# Editing an antibody against a hemerythrin family protein

The target, a hemerythrin family protein from Comamonadaceae: MNIEWKDSYLVGDGRIDSQHRHLFKLADLVVNAPDQNEFRLAAMQLYGYMRTHFADEEILMRTSNYPAYHEHQQLHNELLTRFNAISHSFAQGVWNKDEILAFMTTWLLEHIGQEDAKIAAYIRQQSP

The starting antibody Fv, with heavy and light chains: VH: QVQLQESGPGLVAPSQSLSITCTVSGFAFDYSDFNWVRQPPGKGLEWLGMINFGGTKEYNSALKSRLSISKDNSKSQVFLKMNSLHTDDTARYYCARRYGPPRRYWGQGTTVTVSS VL: DIVLTQSPASLSASVGETVTITCRASGNILSLLAWYQQKQGKSPQLLVYYSNILKDGVPSRFSGSGSGTQYSLKINSLQPDDFGSYYCQHSLEFRTFGGGTKLEIK

Predicted structure:
Amino acid sequence: MNIEWKDSYLVGDGRIDSQHRHLFKLADLVVNAPDQNEFRLAAMQLYGYMRTHFADEEILMRTSNYPAYHEHQQLHNELLTRFNAISHSFAQGVWNKDEILAFMTTWLLEHIGQEDAKIAAYIRQQSP
Amino acid sequence: QVQLQESGPGLVAPSQSLSITCTVSGFAFDYSDFNWVRQPPGKGLEWLGMINFGGTKEYNSALKSRLSISKDNSKSQVFLKMNSLHTDDTARYYCARRYGPPRRYWGQGTTVTVSS
Amino acid sequence: DIVLTQSPASLSASVGETVTITCRASGNILSLLAWYQQKQGKSPQLLVYYSNILKDGVPSRFSGSGSGTQYSLKINSLQPDDFGSYYCQHSLEFRTFGGGTKLEIK
């Protein structure tokens, strides 16, 4: 799997853009974890950071009056729920690297690259 | 309460053009991506193309020379145009939207018959 | 260009039986696979996404499995309402569908 940052993911808010870059770094650590202990540590860091990032992004959406705010918040809740389910399986000794890879490539990185890009487009339209 | 509703010509002669309109309600149209899919009678689903929220388009490579997709944000409408129709273009035509992993929205579809 | 090869193309079964439909991808799709049910005259309805997650409201007798290039949909204890067509799809896009499986009452 190849995790690649793209400048098209930039929202135009320095804090949120820095958080997106850090999420890619944490996702890389999770994907490349050499064993279950390193995975747990990386996953805990990723989960905590996802919660903080989503909360900050939701504030940005509210203060900019982003029209699809509620739909986007729903996506955030679904990502957190899926990650918790995966993490719970690992706590019970079930380790599935393919499920982790699918989550990282599709649930998290696609969200940033596709759905968060829509926020960036909206904000750019309001400041031509 | 999300609705996608296709309307089209029903019957069209070969070599003519087909125009279908998808009218959308129940979500933020301007920030949505839309797809066109068709299904010939008794056959499978065939993707035709898509238009993203910013107006970028992609088409099925086998059909690209005959297809045009556009939208009108002010009317919440997506348009499909297909030129140089053959009888093989007889199908039910759907517009569709995906939003996140579980949400797939399909219109009811509209049947287009290409016949003399 | 991912190609999905679905098998069988058609299947006859009785109410109460268990059936399995398969979908093979031409390359690794990382469990990014959806299953749809389509009843005659209706639009496709999502059953499963990300290979094995049931959409809310789908009966638990449906289950998806697989990874990499090999995927399947299993239907336990077939009900009369389960007869129709089933399609696999590369789940982040509408552009790649399997050829379909027609499930008919025996």

The site is mostly helical. It includes the target's acidic Glu71, Glu78, Glu110 and Glu115, basic Arg82 and Lys118, and a loop around Pro67. Residues are numbered sequentially along each chain, not by an antibody scheme. Every structure and binding outcome here is a computed prediction, with no laboratory measurement behind it.

Design 1. Heavy-chain Tyr99, in CDR-H3, packs against the target's Glu71, Leu75 and Glu115 and hydrogen-bonds to the backbone of Glu71 and His72. How would binding shift with Tyr99Leu? Result: It is predicted to strengthen, making this the running best. Leucine keeps only the packing on Glu71 and Leu75. Light-chain Leu30 and Tyr50 gain contacts with the target's Leu101 and Arg82, while heavy-chain Tyr31 loses a hydrogen bond to the target's Gln125. A compact hydrophobic side chain may let the antibody settle better.

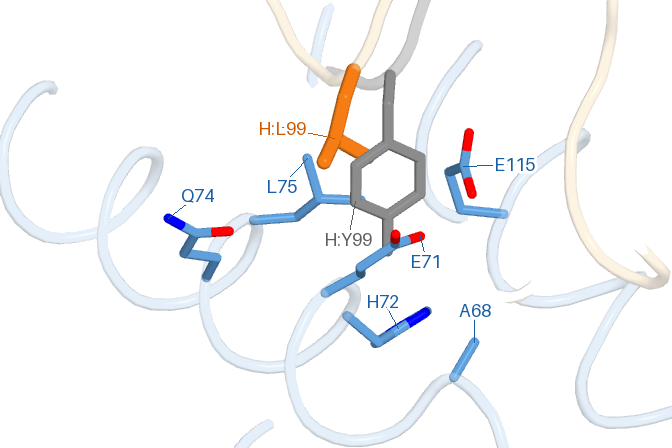
Heavy-chain Tyr99Leu near the target's Glu71, His72, Leu75 and Glu115, with the old side chain gray, the new one orange and target residues blue. Throughout, dashed lines are the polar contacts of just the one model drawn; the text counts only contacts that most of the models share.

Design 2. Heavy-chain Pro101, in CDR-H3, grazes the target's Glu78 and Thr106. Does Pro101Ser bind less or more avidly than the running best? Result: About equally, by prediction, so proline stays. Serine just brushes Thr106, suggesting that neither residue contributes much in this pose.

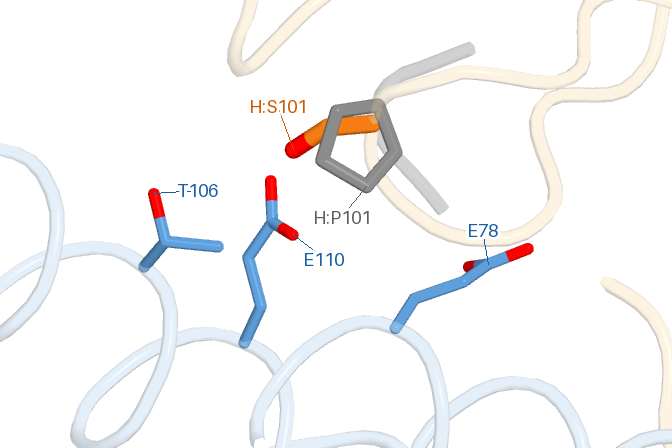
Heavy-chain Pro101Ser with the target's Glu78, Thr106 and Glu110.

Design 3. Light-chain Tyr50, in CDR-L2, rests against the target's Arg82 and hydrogen-bonds to Thr106. Is it true that Tyr50Thr binds more poorly than the running best? Result: Yes, predicted binding is weaker, and tyrosine stays. Threonine loses both contacts and only skims the target's Ala102, probably for lack of reach. Nearby light-chain packing on the target's Leu101 and Ala102 also goes, and new contacts elsewhere do not compensate.

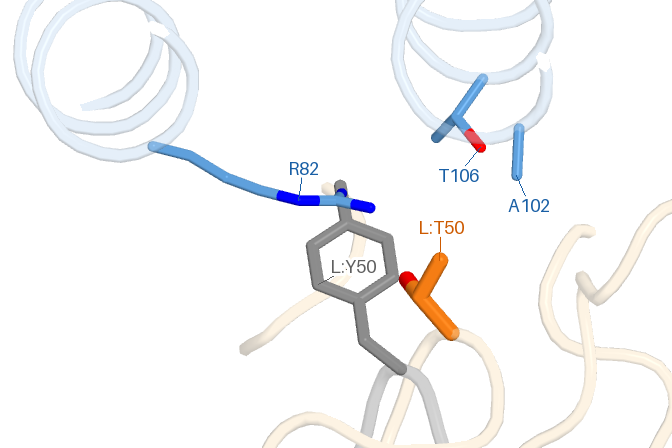
Light-chain Tyr50Thr with the target's Arg82, Ala102 and Thr106.

Design 4. Heavy-chain Phe53, in CDR-H2, lies against the target's Lys118 and Ala121. Does Phe53Leu bind less well than the running best? Result: Yes, far less well in the prediction, and the edit is dropped. The antibody cannot be placed on the target with confidence, so there are no reliable contacts to explain the loss.

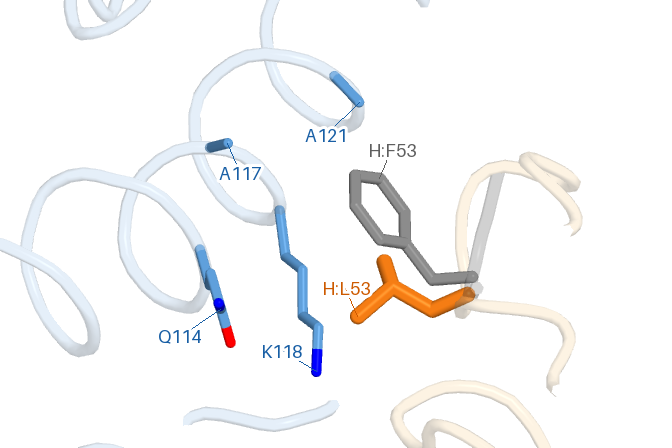
Heavy-chain Phe53Leu, laid onto the earlier design's pose, with the target's Gln114, Ala117, Lys118 and Ala121.

Design 5. Heavy-chain Arg103, in CDR-H3, forms a salt bridge with the target's Glu78. What would Arg103Ile do to binding? Result: It is predicted to strengthen greatly, and this becomes the running best. Isoleucine makes no lasting target contact, but the pose shifts. Heavy-chain Arg98 gains bonds to the target's Gln114 and Glu115, and heavy-chain Tyr31 regains its bond to the target's Gln125, while some packing elsewhere is lost. The benefit seems indirect: the old salt bridge may have held a less favorable pose.

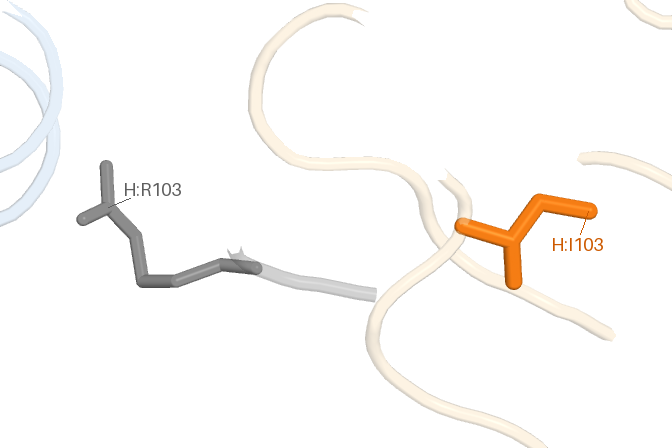
Heavy-chain Arg103Ile, with the old binder laid onto the new pose and no target residue close enough to draw.

Design 6. Light-chain Tyr50 now packs only on the target's Arg82. Is Tyr50Asp a less or more avid binder than the running best? Result: Predicted binding is about equal, so tyrosine stays. Aspartate hardly reaches Arg82, and heavy-chain Gly100 loses a backbone hydrogen bond to the target's Glu115. Opposite charge near Arg82 may offset the losses, or tyrosine may matter less in this pose than when threonine replaced it.

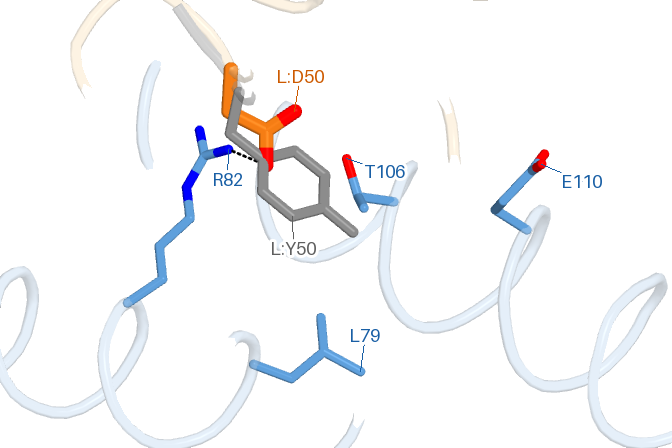
Light-chain Tyr50Asp with the target's Leu79, Arg82, Thr106 and Glu110.

Design 7. Heavy-chain Asp33, in CDR-H1, makes a salt bridge with the target's Lys118 and sits near the like-charged Glu115. Is it the case that Asp33Glu binds more poorly than the running best? Result: Yes, it is predicted to, and aspartate stays. Glutamate holds no stable target contact, and heavy-chain Arg98 loses its bonds to the target's Gln114 and Glu115. The charge is unchanged, so the extra methylene probably upsets a closely fitted network.

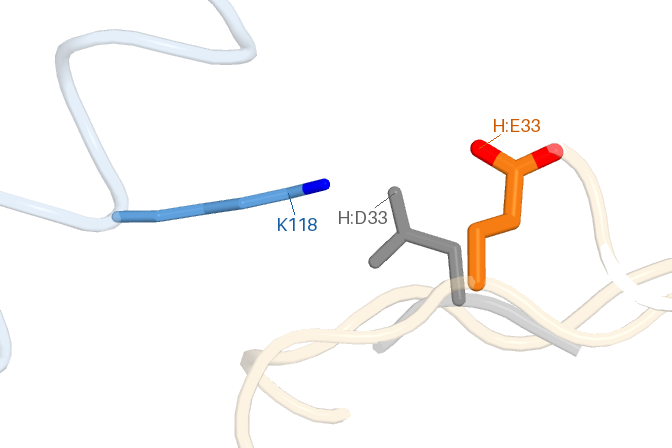
Heavy-chain Asp33Glu with the target's Lys118.

Design 8. Heavy-chain Phe53 now covers the target's Ala117, Lys118 and Ala121. Does Phe53Gln bind less well than the running best? Result: Yes, predicted binding is far weaker, and the edit is dropped. Glutamine packs only on Lys118, and hydrogen bonds to the target's Gln125 and Glu115 vanish elsewhere. A flexible, polar side chain seems a poor cover for two alanine methyl groups.

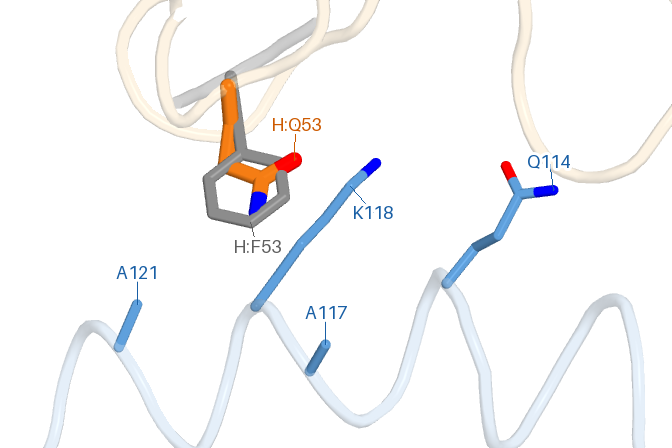
Heavy-chain Phe53Gln with the target's Gln114, Ala117, Lys118 and Ala121.

Design 9. With heavy-chain Phe53 on those same three target residues, how would binding shift with Phe53Leu, this time alongside heavy-chain Ile103? Result: It is predicted to weaken, so phenylalanine stays. Leucine touches Lys118 but misses both alanines. Being hydrophobic is apparently not enough without the breadth of the ring.

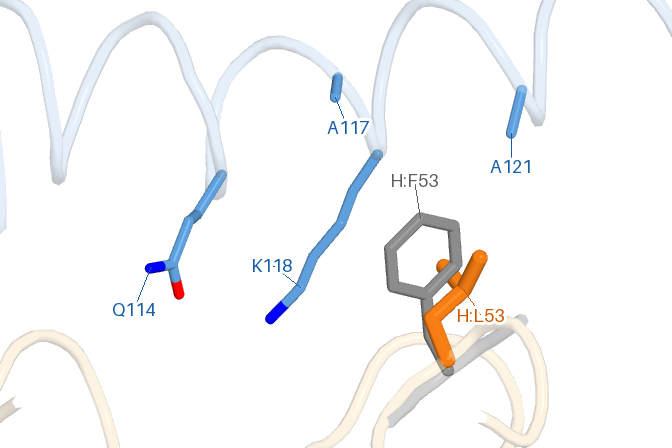
Heavy-chain Phe53Leu with the target's Gln114, Ala117, Lys118 and Ala121.

Design 10. Heavy-chain Arg98, in CDR-H3, forms salt bridges with the target's Glu110 and Glu115 and a hydrogen bond with Gln114, close to the like-charged Lys118. Does Arg98Gly bind less or more avidly than the running best? Result: Far less avidly, by prediction, so arginine stays. Glycine makes no persistent contact, the pose moves, and the light chain loses packing on the target's Arg82 and Glu110. Arginine's ability to engage several partners at once probably anchors the loop.

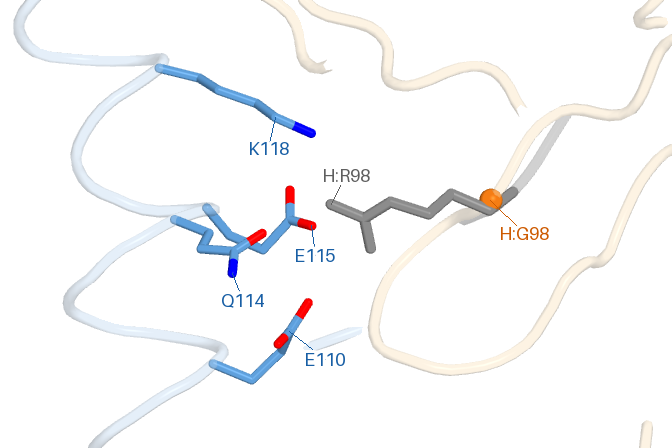
Heavy-chain Arg98Gly with the target's Glu110, Gln114, Glu115 and Lys118.

Design 11. Heavy-chain Tyr31, in CDR-H1, nestles against the target's Tyr66, Pro67 and Tyr122 and hydrogen-bonds to Gln125. Is it true that Tyr31Asp binds more poorly than the running best? Result: Yes, predicted binding falls, and tyrosine stays. Aspartate offers only a backbone hydrogen bond to the target's Lys118. A short, charged side chain likely cannot replace one ring packed among three others.

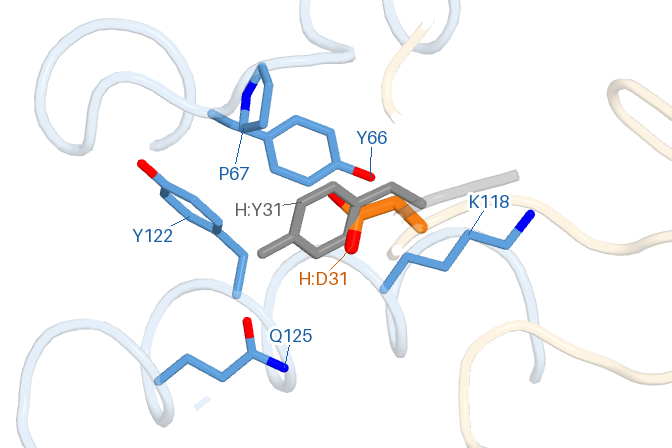
Heavy-chain Tyr31Asp with the target's Tyr66, Pro67, Lys118, Tyr122 and Gln125.

Design 12. Heavy-chain Phe53 still spans the target's Ala117, Lys118 and Ala121. Does Phe53Gly bind less well than the running best? Result: Yes, far less well in the prediction, and the edit is dropped. Glycine scarcely meets Lys118, and the backbone bond to the target's Glu115 is lost, though heavy-chain Ala28 picks up the target's Ala68. As with leucine and glutamine, leaving the alanine patch uncovered is the likely cost.

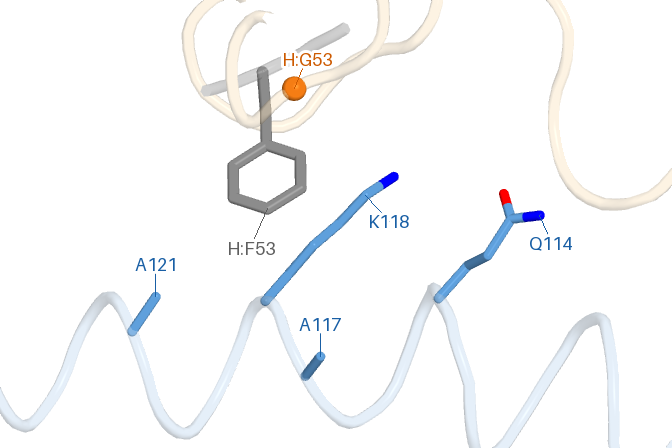
Heavy-chain Phe53Gly with the target's Gln114, Ala117, Lys118 and Ala121.

Design 13. Heavy-chain Gly100, in CDR-H3, hydrogen-bonds through its backbone to the target's Glu115. How would binding respond to Gly100Ala? Result: It is predicted to weaken, so glycine stays. Alanine keeps that bond and adds packing on Glu115, but heavy-chain Arg98 loses its salt bridge to the same glutamate. The added methyl may crowd out a more valuable interaction.

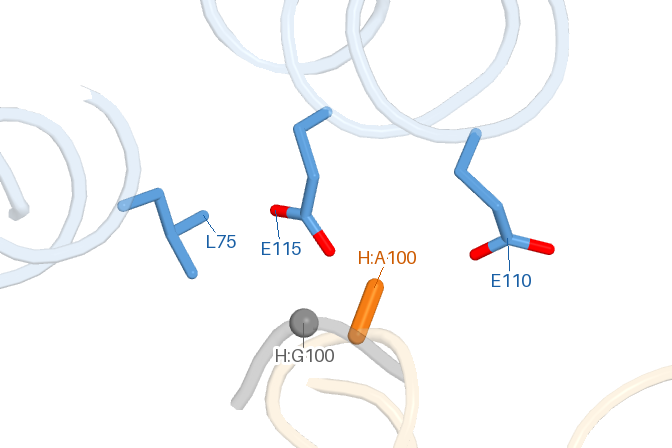
Heavy-chain Gly100Ala with the target's Leu75, Glu110 and Glu115.

Design 14. Heavy-chain Arg98 links the target's Glu110, Gln114 and Glu115. Is Arg98Ile a less or more avid binder than the running best? Result: It is predicted to be far less avid, and arginine stays. Isoleucine finds no steady partner, and heavy-chain Pro101 comes off the target's Glu110. Since glycine also fares badly, the need is probably for reach and positive charge, which bulk alone cannot supply.

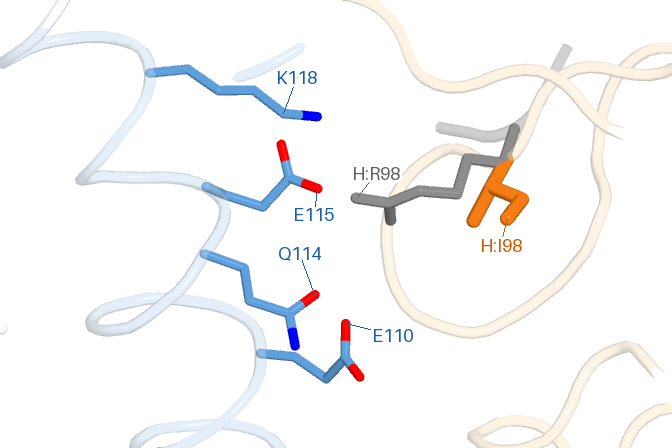
Heavy-chain Arg98Ile with the target's Glu110, Gln114, Glu115 and Lys118.

Design 15. Heavy-chain Tyr105, in CDR-H3, only brushes the target's Glu71. Is it the case that Tyr105Arg binds more poorly than the running best? Result: No, predicted binding is comparable, and the running best is unchanged. Arginine forms no lasting contact despite its complementary charge, so this position seems peripheral.

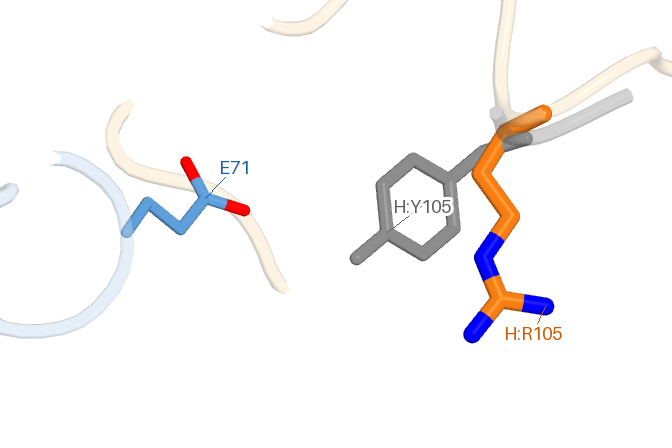
Heavy-chain Tyr105Arg with the target's Glu71.

Design 16. Light-chain Tyr49, a framework residue, packs on the target's Glu78 and hydrogen-bonds to it. Does Tyr49His bind less well than the running best? Result: No, about as well by prediction, and tyrosine stays. Histidine keeps the packing without the hydrogen bond, which suggests the bond adds little.

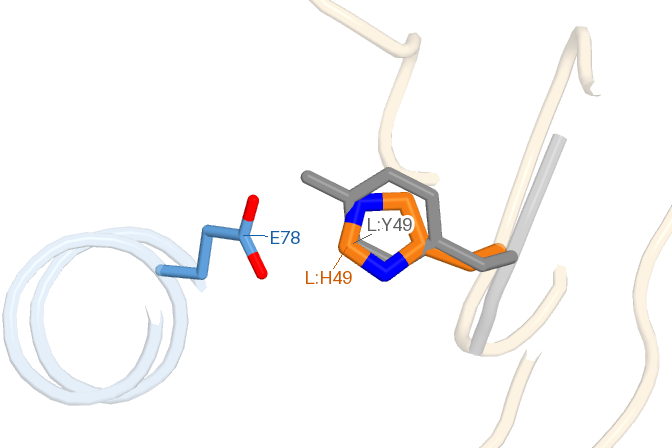
Light-chain Tyr49His with the target's Glu78.

The best design overall is design 5, which carries heavy-chain Tyr99Leu and Arg103Ile. It is predicted to bind far better than the start, with a confidently modelled interface.

Its sequence: VH: QVQLQESGPGLVAPSQSLSITCTVSGFAFDYSDFNWVRQPPGKGLEWLGMINFGGTKEYNSALKSRLSISKDNSKSQVFLKMNSLHTDDTARYYCARRLGPPIRYWGQGTTVTVSS VL: DIVLTQSPASLSASVGETVTITCRASGNILSLLAWYQQKQGKSPQLLVYYSNILKDGVPSRFSGSGSGTQYSLKINSLQPDDFGSYYCQHSLEFRTFGGGTKLEIK

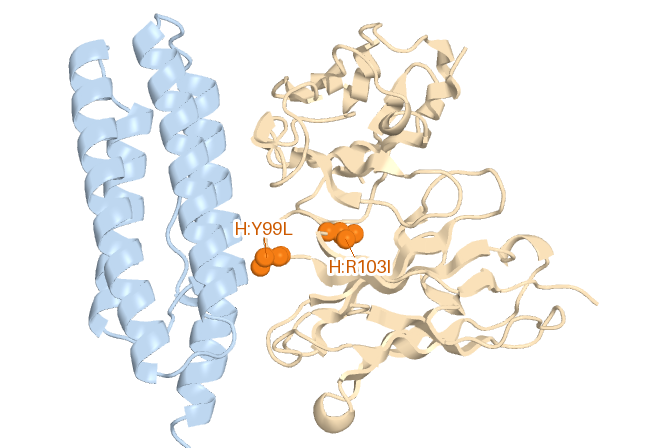
The final complex, with the target pale blue, the binder pale orange and the side chains that differ from the start as orange spheres.

So what does this target want? The predictions favor two aromatic anchors: heavy-chain Phe53 over the target's Ala117, Lys118 and Ala121, and heavy-chain Tyr31 against its Tyr66, Pro67 and Tyr122. They also favor a precise charged network, with heavy-chain Arg98 reaching the target's Glu110, Gln114 and Glu115, the short heavy-chain Asp33 pairing with the target's Lys118, and heavy-chain Gly100 leaving room.

At heavy-chain position 99, leucine is preferred to tyrosine against the target's Leu75. At heavy-chain position 103, isoleucine is preferred to arginine, and the target's Glu78 pairs with heavy-chain Arg104 in the final model. Heavy-chain positions 101 and 105 and light-chain position 49 each tolerate the one replacement tried, while light-chain position 50 accepts aspartate in the later pose but not threonine in the earlier one.

The predictions argue against shrinking the aromatic anchors, stripping the charge from heavy-chain Arg98, or adding even one carbon at heavy-chain Asp33 or Gly100.